# Mutations in a nanobody designed against ribosome-binding factor A

The starting design is a nanobody (VHH) modelled against ribosome-binding factor A from Mycoplasmatota, with all three CDRs touching the target. Every structure and change in binding described here is computed, and none is measured.

Target sequence: MSKIKTLRLEATIHKLLSQAISTEINNSLIKTSVITAIKLSDDKSVAKIYIDCLIPNNIAKTLQAYKDATGVFRHVLSKHLTIRRIPQLVFYYDDSISKGAKIDQILAEIKQEKKENHE

Starting nanobody: QVQLQESGGGSVQAGGSLTLSCAASGYGFNILVMGWFRQAPGKENEGVAAIGRNGDSTTYADSVKGRFTISRDNAKDTVYLRMNSLKPEDTAIYYCASHVWPIDEGKVDYYWGQGTQVTVSS

Modelled complex:
């Protein structure tokens, strides 16, 4: 029950912040990045916001841009959420998508090798 | 399931121009950020350019800034990379990449295509 409510809140925050990028933000680093995941702390006082971008050299500047825009994001949440207190937002780089893509590439290569060996 | 198909690669002399295109196809997702990365022989992948979901914001690697322009067709899930003033150092396989969000549920995913070769000769 509590876990399901937490997952729903995480999903709602994810959608609200991602929409805010399109409608409330005019920073090019933020607008060319994505929020990949939201993770709430157990007491819901902190929301961890995971970020990725297609140009890895920009990730440090991109994270700083998100930090500078925290007020805008918190305002969007306060307008649309019915919770008593908006969590503190903390931004992190999510390198798990890039790692997952490398794993999928490795698996495809193994699959191709097995196909050739069975010929 | 998302598929990305690059086209427009080829050979050109230094100082020349090429335009790459990438079409996304499939269903059940929203395309977020699209862009390009490249891999030259013996080098790590390098992010080249990215464009936001509405096509209103772009970012570039320093190595291509001022020479390359990324654009997006708002009516289609197609992105273009116009490459001007090409240098031999731009020789690489160019891959289109995208972050997507499945409509039903799930996490933001990352897809890339098969790549298209760009060769710039002196």
């Amino acid at each position: 029950m509590s876990k399901i409510k937490t997952l729903r809140l995480e999903a709602t925050i994810h959608k609200l912040l991602s929409q805010a990028i399109s409608t409330e933000i005019n920073n090019s680093l933020i607008k060319t990045s994505v929020i990949t995941a939201i993770k709430l702390s157990d007491d819901k006082s902190v929301a961890k916001i995971y970020i990725d971008c297609l140009i890895p050299n920009n990730i440090a500047k991109t994270l700083q841009a998100y930090k500078d825009a925290t007020g805008v994001f918190r305002h969007v949440l306060s307008k649309h959420l019915t919770i008593r207190r908006i969590p503190q937002l903390v931004f992190y780089y999510d390198d798990s998508i890039s790692k997952g893509a490398k794993i999928d590439q490795i698996l495809a290569e193994i699959k191709q090798e097995k196909k050739e060996n069975h010929e | 399931q998302v598929q990305l198909q690059e086209s427009g690669g080829g050979s050109v002399q230094a100082g020349g121009s090429l335009t790459l295109s990438c079409a996304a196809s499939g269903y059940g997702f929203n395309i977020l950020v699209m862009g390009w990365f490249r891999q030259a022989p013996g080098k790590e992948n390098e992010g080249v350019a990215a464009i936001g979901r509405n096509g209103d914001s772009t970012t570039y690697a320093d190595s291509v800034k001022g020479r390359f322009t990324i654009s997006r067709d708002n009516a289609k899930d197609t992105v273009y990379l116009r490459m001007n003033s090409l240098k031999p150092e731009d020789t690489a396989i160019y891959y289109c990449a995208s972050h997507v969000w499945p409509i039903d549920e799930g996490k933001v995913d990352y897809y890339w295509g098969q790549g298209t070769q760009v060769t710039v000769s002196s």

Numbering is sequential along each chain rather than by an antibody scheme, and residues are the nanobody's unless assigned to the target. In CDR1, L32 and V33 meet target V34, and V33 also covers target T32, S33 and L54. In CDR2, D56 forms a salt bridge with target K31, and T59 hydrogen-bonds to target T32. In CDR3, H99 hydrogen-bonds to target D52, while W101 and Y110 rest against target helices. This design is the current lead until a variant improves on it.

Trial 1. G52D, S57N and Y110D are predicted to impair binding greatly. Y110 lies against target L54, I97 and A101, whereas the shorter, charged aspartate reaches only target I97, probably a poor match for this nonpolar surface. N57 gains a hydrogen bond to target S28, but the nanobody shifts and V108 and W112 lose contacts.

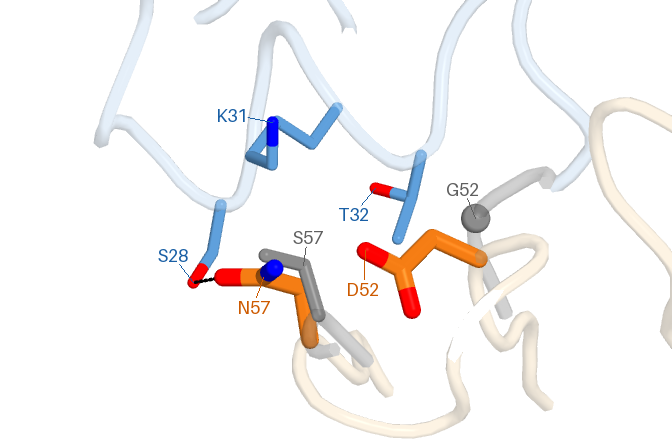
S57N and G52D near target S28, K31 and T32, with old side chains gray, new ones orange and target residues blue. These views use one predicted model apiece and draw its polar contacts as dashes; the text goes by what most predictions agree on, which may be fewer bonds.

Trial 2. With G52S, S57A and V108A, the nanobody is predicted to bind worse. Both alanines keep their predecessors' contacts, and S52 settles against target K31. The pose moves, however: V33 leaves target L54, and Y110 replaces H99 as hydrogen-bond partner of target D52. This rearrangement may account for the decline.

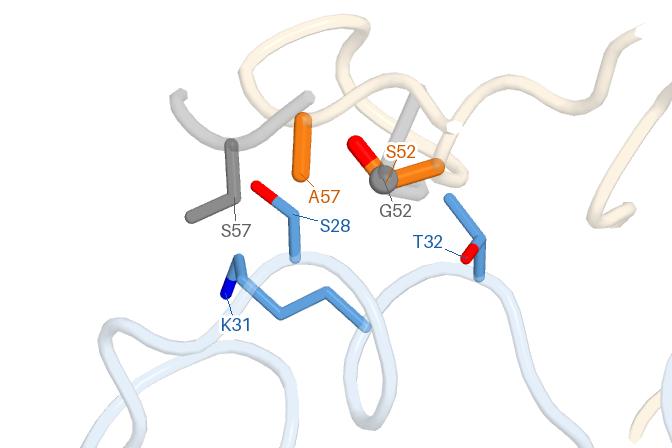
S57A and G52S beside target S28, K31 and T32.

Trial 3. G35Q, G52K and T59S are computed to be highly unfavorable. The variant cannot be placed reliably, so its contacts are unknown. The glycines may leave little room for long side chains, and a lysine at 52 could repel target K31.

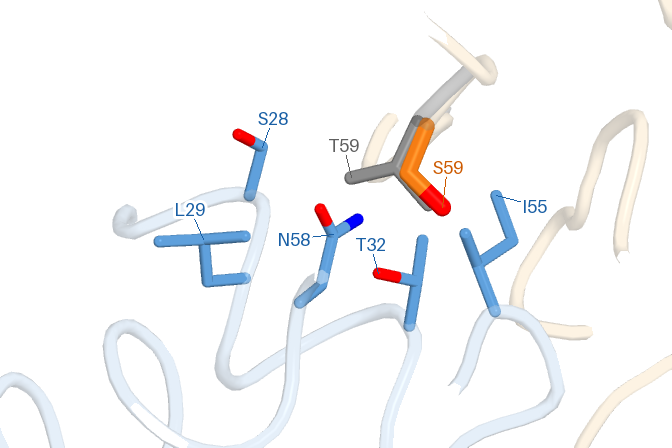
T59S, overlaid on the earlier design's pose, with target S28, L29 and T32.

Trial 4. I51L, N54Q and T59H leave predicted binding about the same, and none is kept. H59 gives up threonine's hydrogen bond to target T32 for one to target N58, and touches target I55 instead of S28. These exchanges may offset each other, while L51 and Q54 only graze the target.

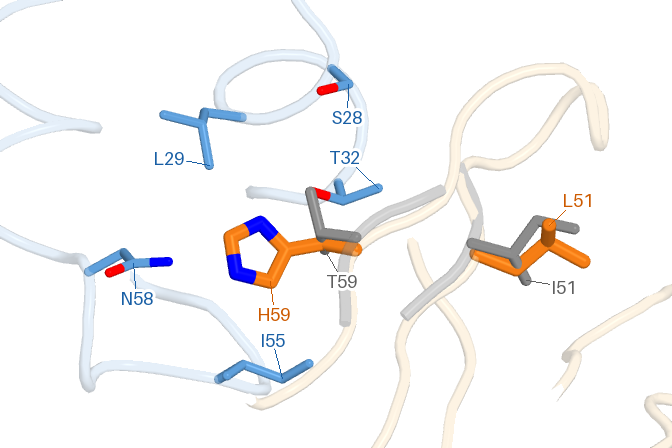
T59H and I51L with target L29, T32, I55 and N58.

Trial 5. V33F, G52R and D56Y make the nanobody far less likely to bind, by the model. No dependable pose emerges. Phenylalanine may crowd valine's site against target T32–V34 and L54. The CDR2 mutations remove an acid and add a base near target K31, plausibly turning attraction into repulsion.

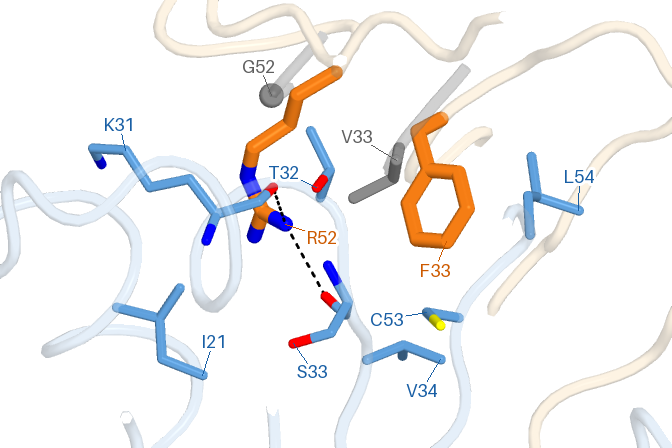
V33F and G52R near target K31, T32, V34 and L54.

Trial 6. The variant carrying L32Y, R53L and V108L is predicted to bind much worse. Y32 adds a hydrogen bond to the backbone of target S18, and L108 touches target V34 as well as T36. Elsewhere, H99 separates from target L54 and W112 from target A101. These mixed changes do not clearly explain so large a decline.

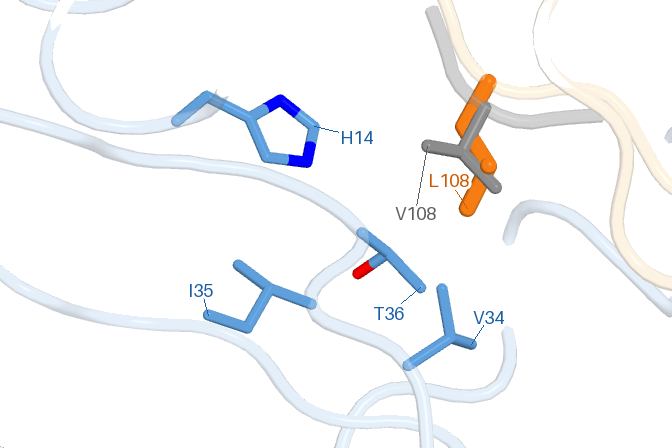
V108L beside target V34, I35 and T36.

Trial 7. L32P, D56Y and S57L are predicted to impair binding severely. The nanobody's position becomes uncertain, leaving only the old contacts as clues. Tyrosine cannot reproduce the salt bridge to target K31, and proline may distort CDR1 where L32 meets target V34.

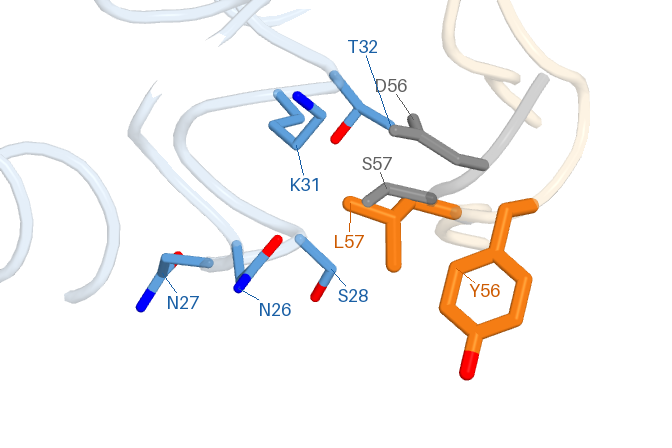
S57L and D56Y near target S28, K31 and T32.

Trial 8. I31L, G52S and Y110F are predicted to improve binding, and the variant becomes the current lead. S52 rests against target K31, which glycine only brushes. F110 keeps a ring on target L54 and I97, though not A101, and shedding the hydroxyl may suit those nonpolar neighbors. L31 makes no stable contact. No single mutation can be credited, and G52S also appears in the unfavorable trial 2.

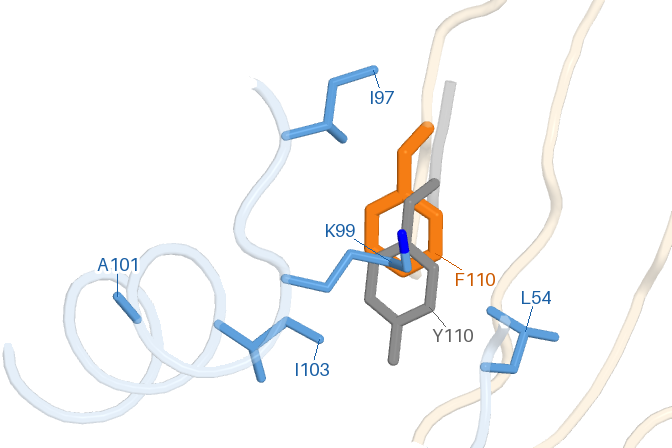
Y110F with target L54, I97 and A101.

Trial 9. Relative to the current lead, G35F, S52G and G106V are computed to be strongly unfavorable. F35 reaches target L54, but V33 and A50 lose it, suggesting that the ring displaces existing packing. L32 also leaves target V34, and glycine at 52 loosens the contact with target K31.

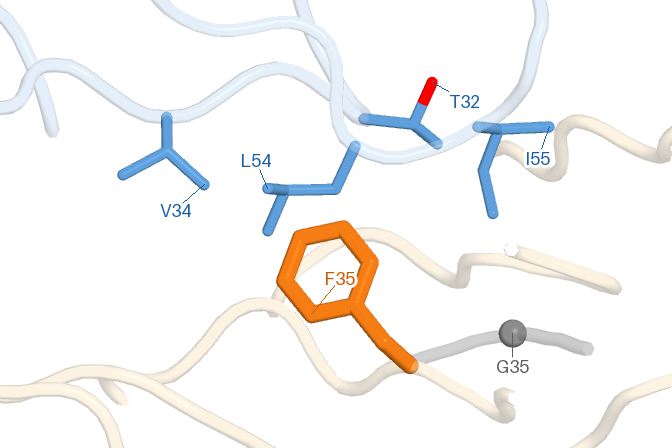
G35F near target V34, L54 and I55.

Trial 10. Combining I51L, S52D and V108Y gives a design predicted to bind far worse. The new aspartate touches target K31 while D56 loses its salt bridge, perhaps because the neighboring acids compete. Y108 lies against target H14 rather than the target strand residues V34 and T36, where valine may fit more easily.

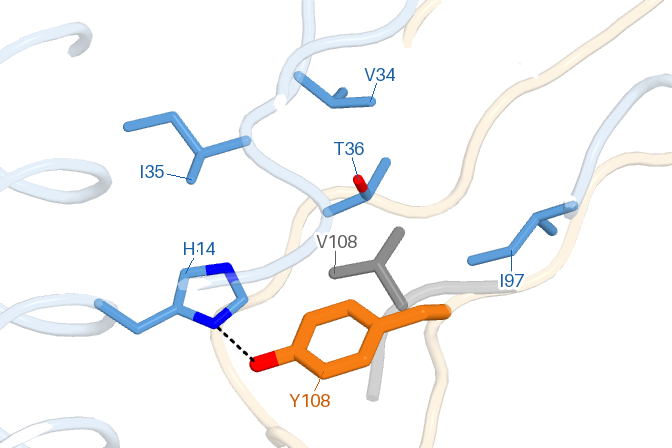
V108Y with target H14, V34 and T36.

Trial 11. By the model, T58V, G106L and F110W make binding much less likely. W110 retains target L54 but loses target I97, so the larger ring may fit poorly. Although L106 gains a contact with target A11, T59 comes away from target S28 and L29, and L32 from target V34.

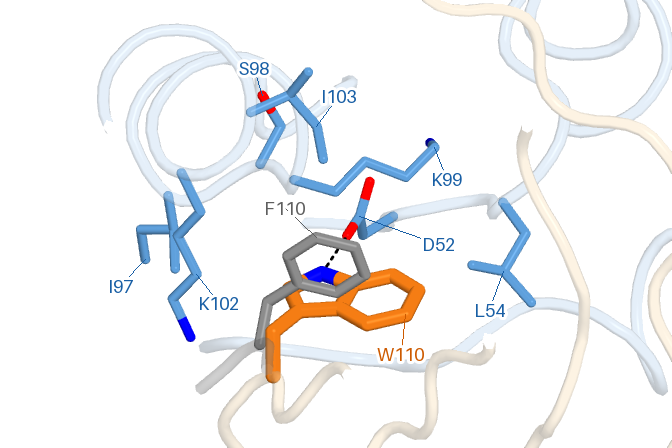
F110W near target D52, L54 and I97.

Trial 12. V33A, S57D and H99P are predicted to impair binding sharply. No convincing placement is found. Alanine offers less surface than valine to target V34 and L54, while proline lacks the histidine ring that hydrogen-bonds to target D52. Either could undermine the center of the interface.

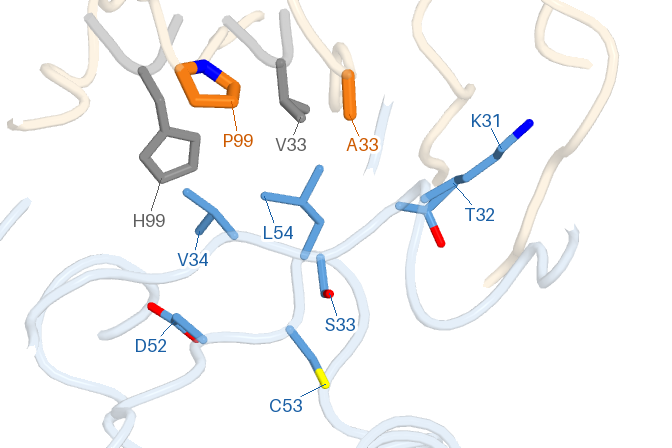
V33A and H99P with target V34, D52 and L54.

Trial 13. S52Y, H99Y and W101D are computed to be unfavorable. Y99 preserves the hydrogen bond to target D52, and Y52 forms one to the backbone of target T32. However, D101 largely abandons the target helix at H14, K15 and S18, the pose shifts, and V33 loses target T32 and S33. These losses may outweigh what the tyrosines add.

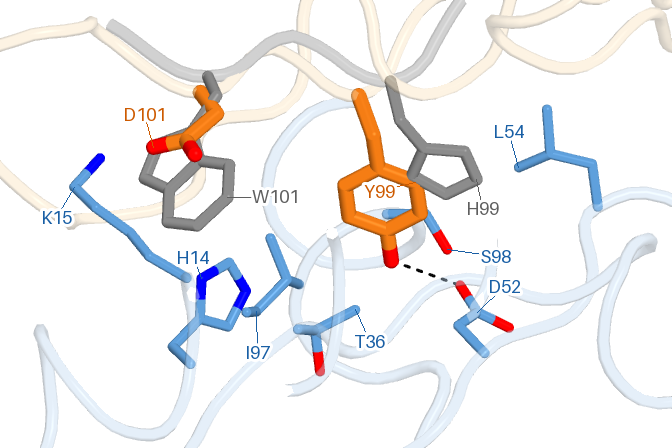
H99Y and W101D near target H14, K15, D52 and L54.

Trial 14. With L32V, S57N and G106P, the design is predicted to bind worse. The shorter V32 no longer reaches target V34. N57 stays against target S28 and K31, but the adjacent D56 loses its salt bridge, a plausible contributor. P106 only skims the target.

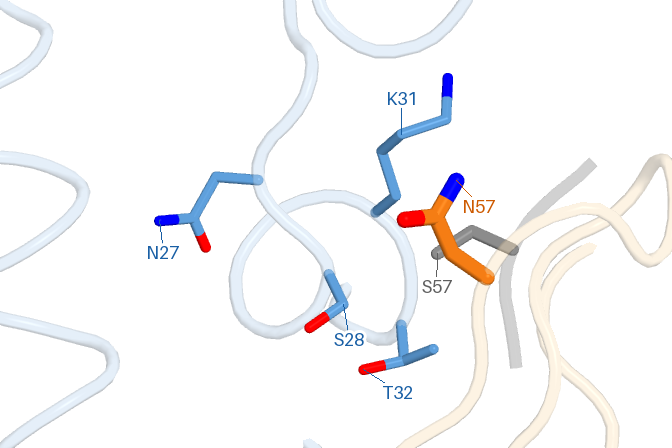
S57N beside target S28 and K31.

Trial 15. V33I, S52G and D56E leave the nanobody less likely to bind, by the model. E56 keeps the negative charge yet makes no lasting contact, suggesting that the bridge to target K31 depends on side-chain length. G52 gives up serine's packing against that lysine, and I33 loses target V34.

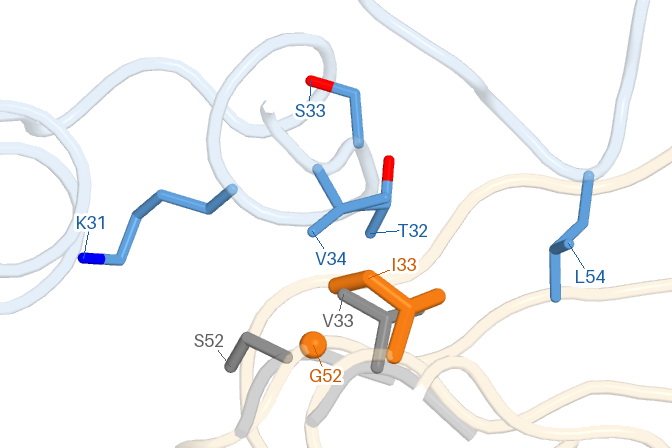
V33I and S52G with target K31, T32, V34 and L54.

Trial 16. R53E, S57A and P102D are predicted to improve binding, and all are kept. A57 maintains contact with target S28 and K31 without a hydroxyl. Neither new acid contacts the target steadily, and W101 loses target H14 and K15, so the contacts do not explain the gain. Added negative charge may complement the lysine-rich target at a distance, but no variant isolates that effect.

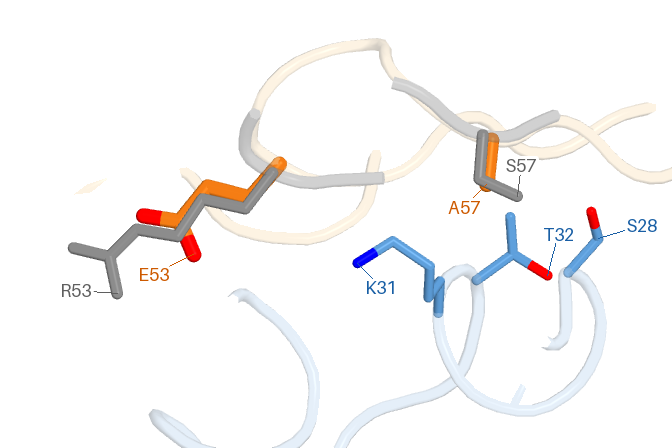
S57A and R53E with target S28, K31 and T32.

The best design is that of trial 16, which carries I31L, G52S, R53E, S57A, P102D and Y110F. It is predicted to bind far better than the starting nanobody, and its interface is modelled with confidence.

Final sequence: QVQLQESGGGSVQAGGSLTLSCAASGYGFNLLVMGWFRQAPGKENEGVAAISENGDATTYADSVKGRFTISRDNAKDTVYLRMNSLKPEDTAIYYCASHVWDIDEGKVDFYWGQGTQVTVSS

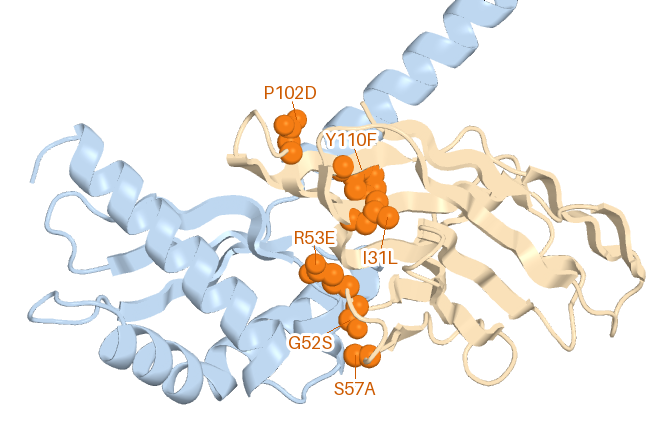
The final complex, with the target pale blue, the nanobody pale orange and side chains that differ from the start as orange spheres.

Because every trial combines mutations, preferences at single positions are inferences. The predictions favor compact nonpolar side chains at V33, A50 and V108 over the target surface formed by V34, T36 and L54, with H99 hydrogen-bonding to target D52. Phenylalanine at 110 spans target L54 and the target helix bearing I97 and A101, where framework W112 also rests. Around target K31 and T32, the favored arrangement is a salt bridge from D56, small residues at 52 and 57, and a hydrogen-bonding side chain at 59, either threonine or possibly histidine. Acids appear acceptable at 53 and 102, outside the contact surface. The predictions argue against charge at 52, aspartate or tryptophan at 110, added bulk at 33, 35 or 108, and mutations that disturb the salt bridge to target K31.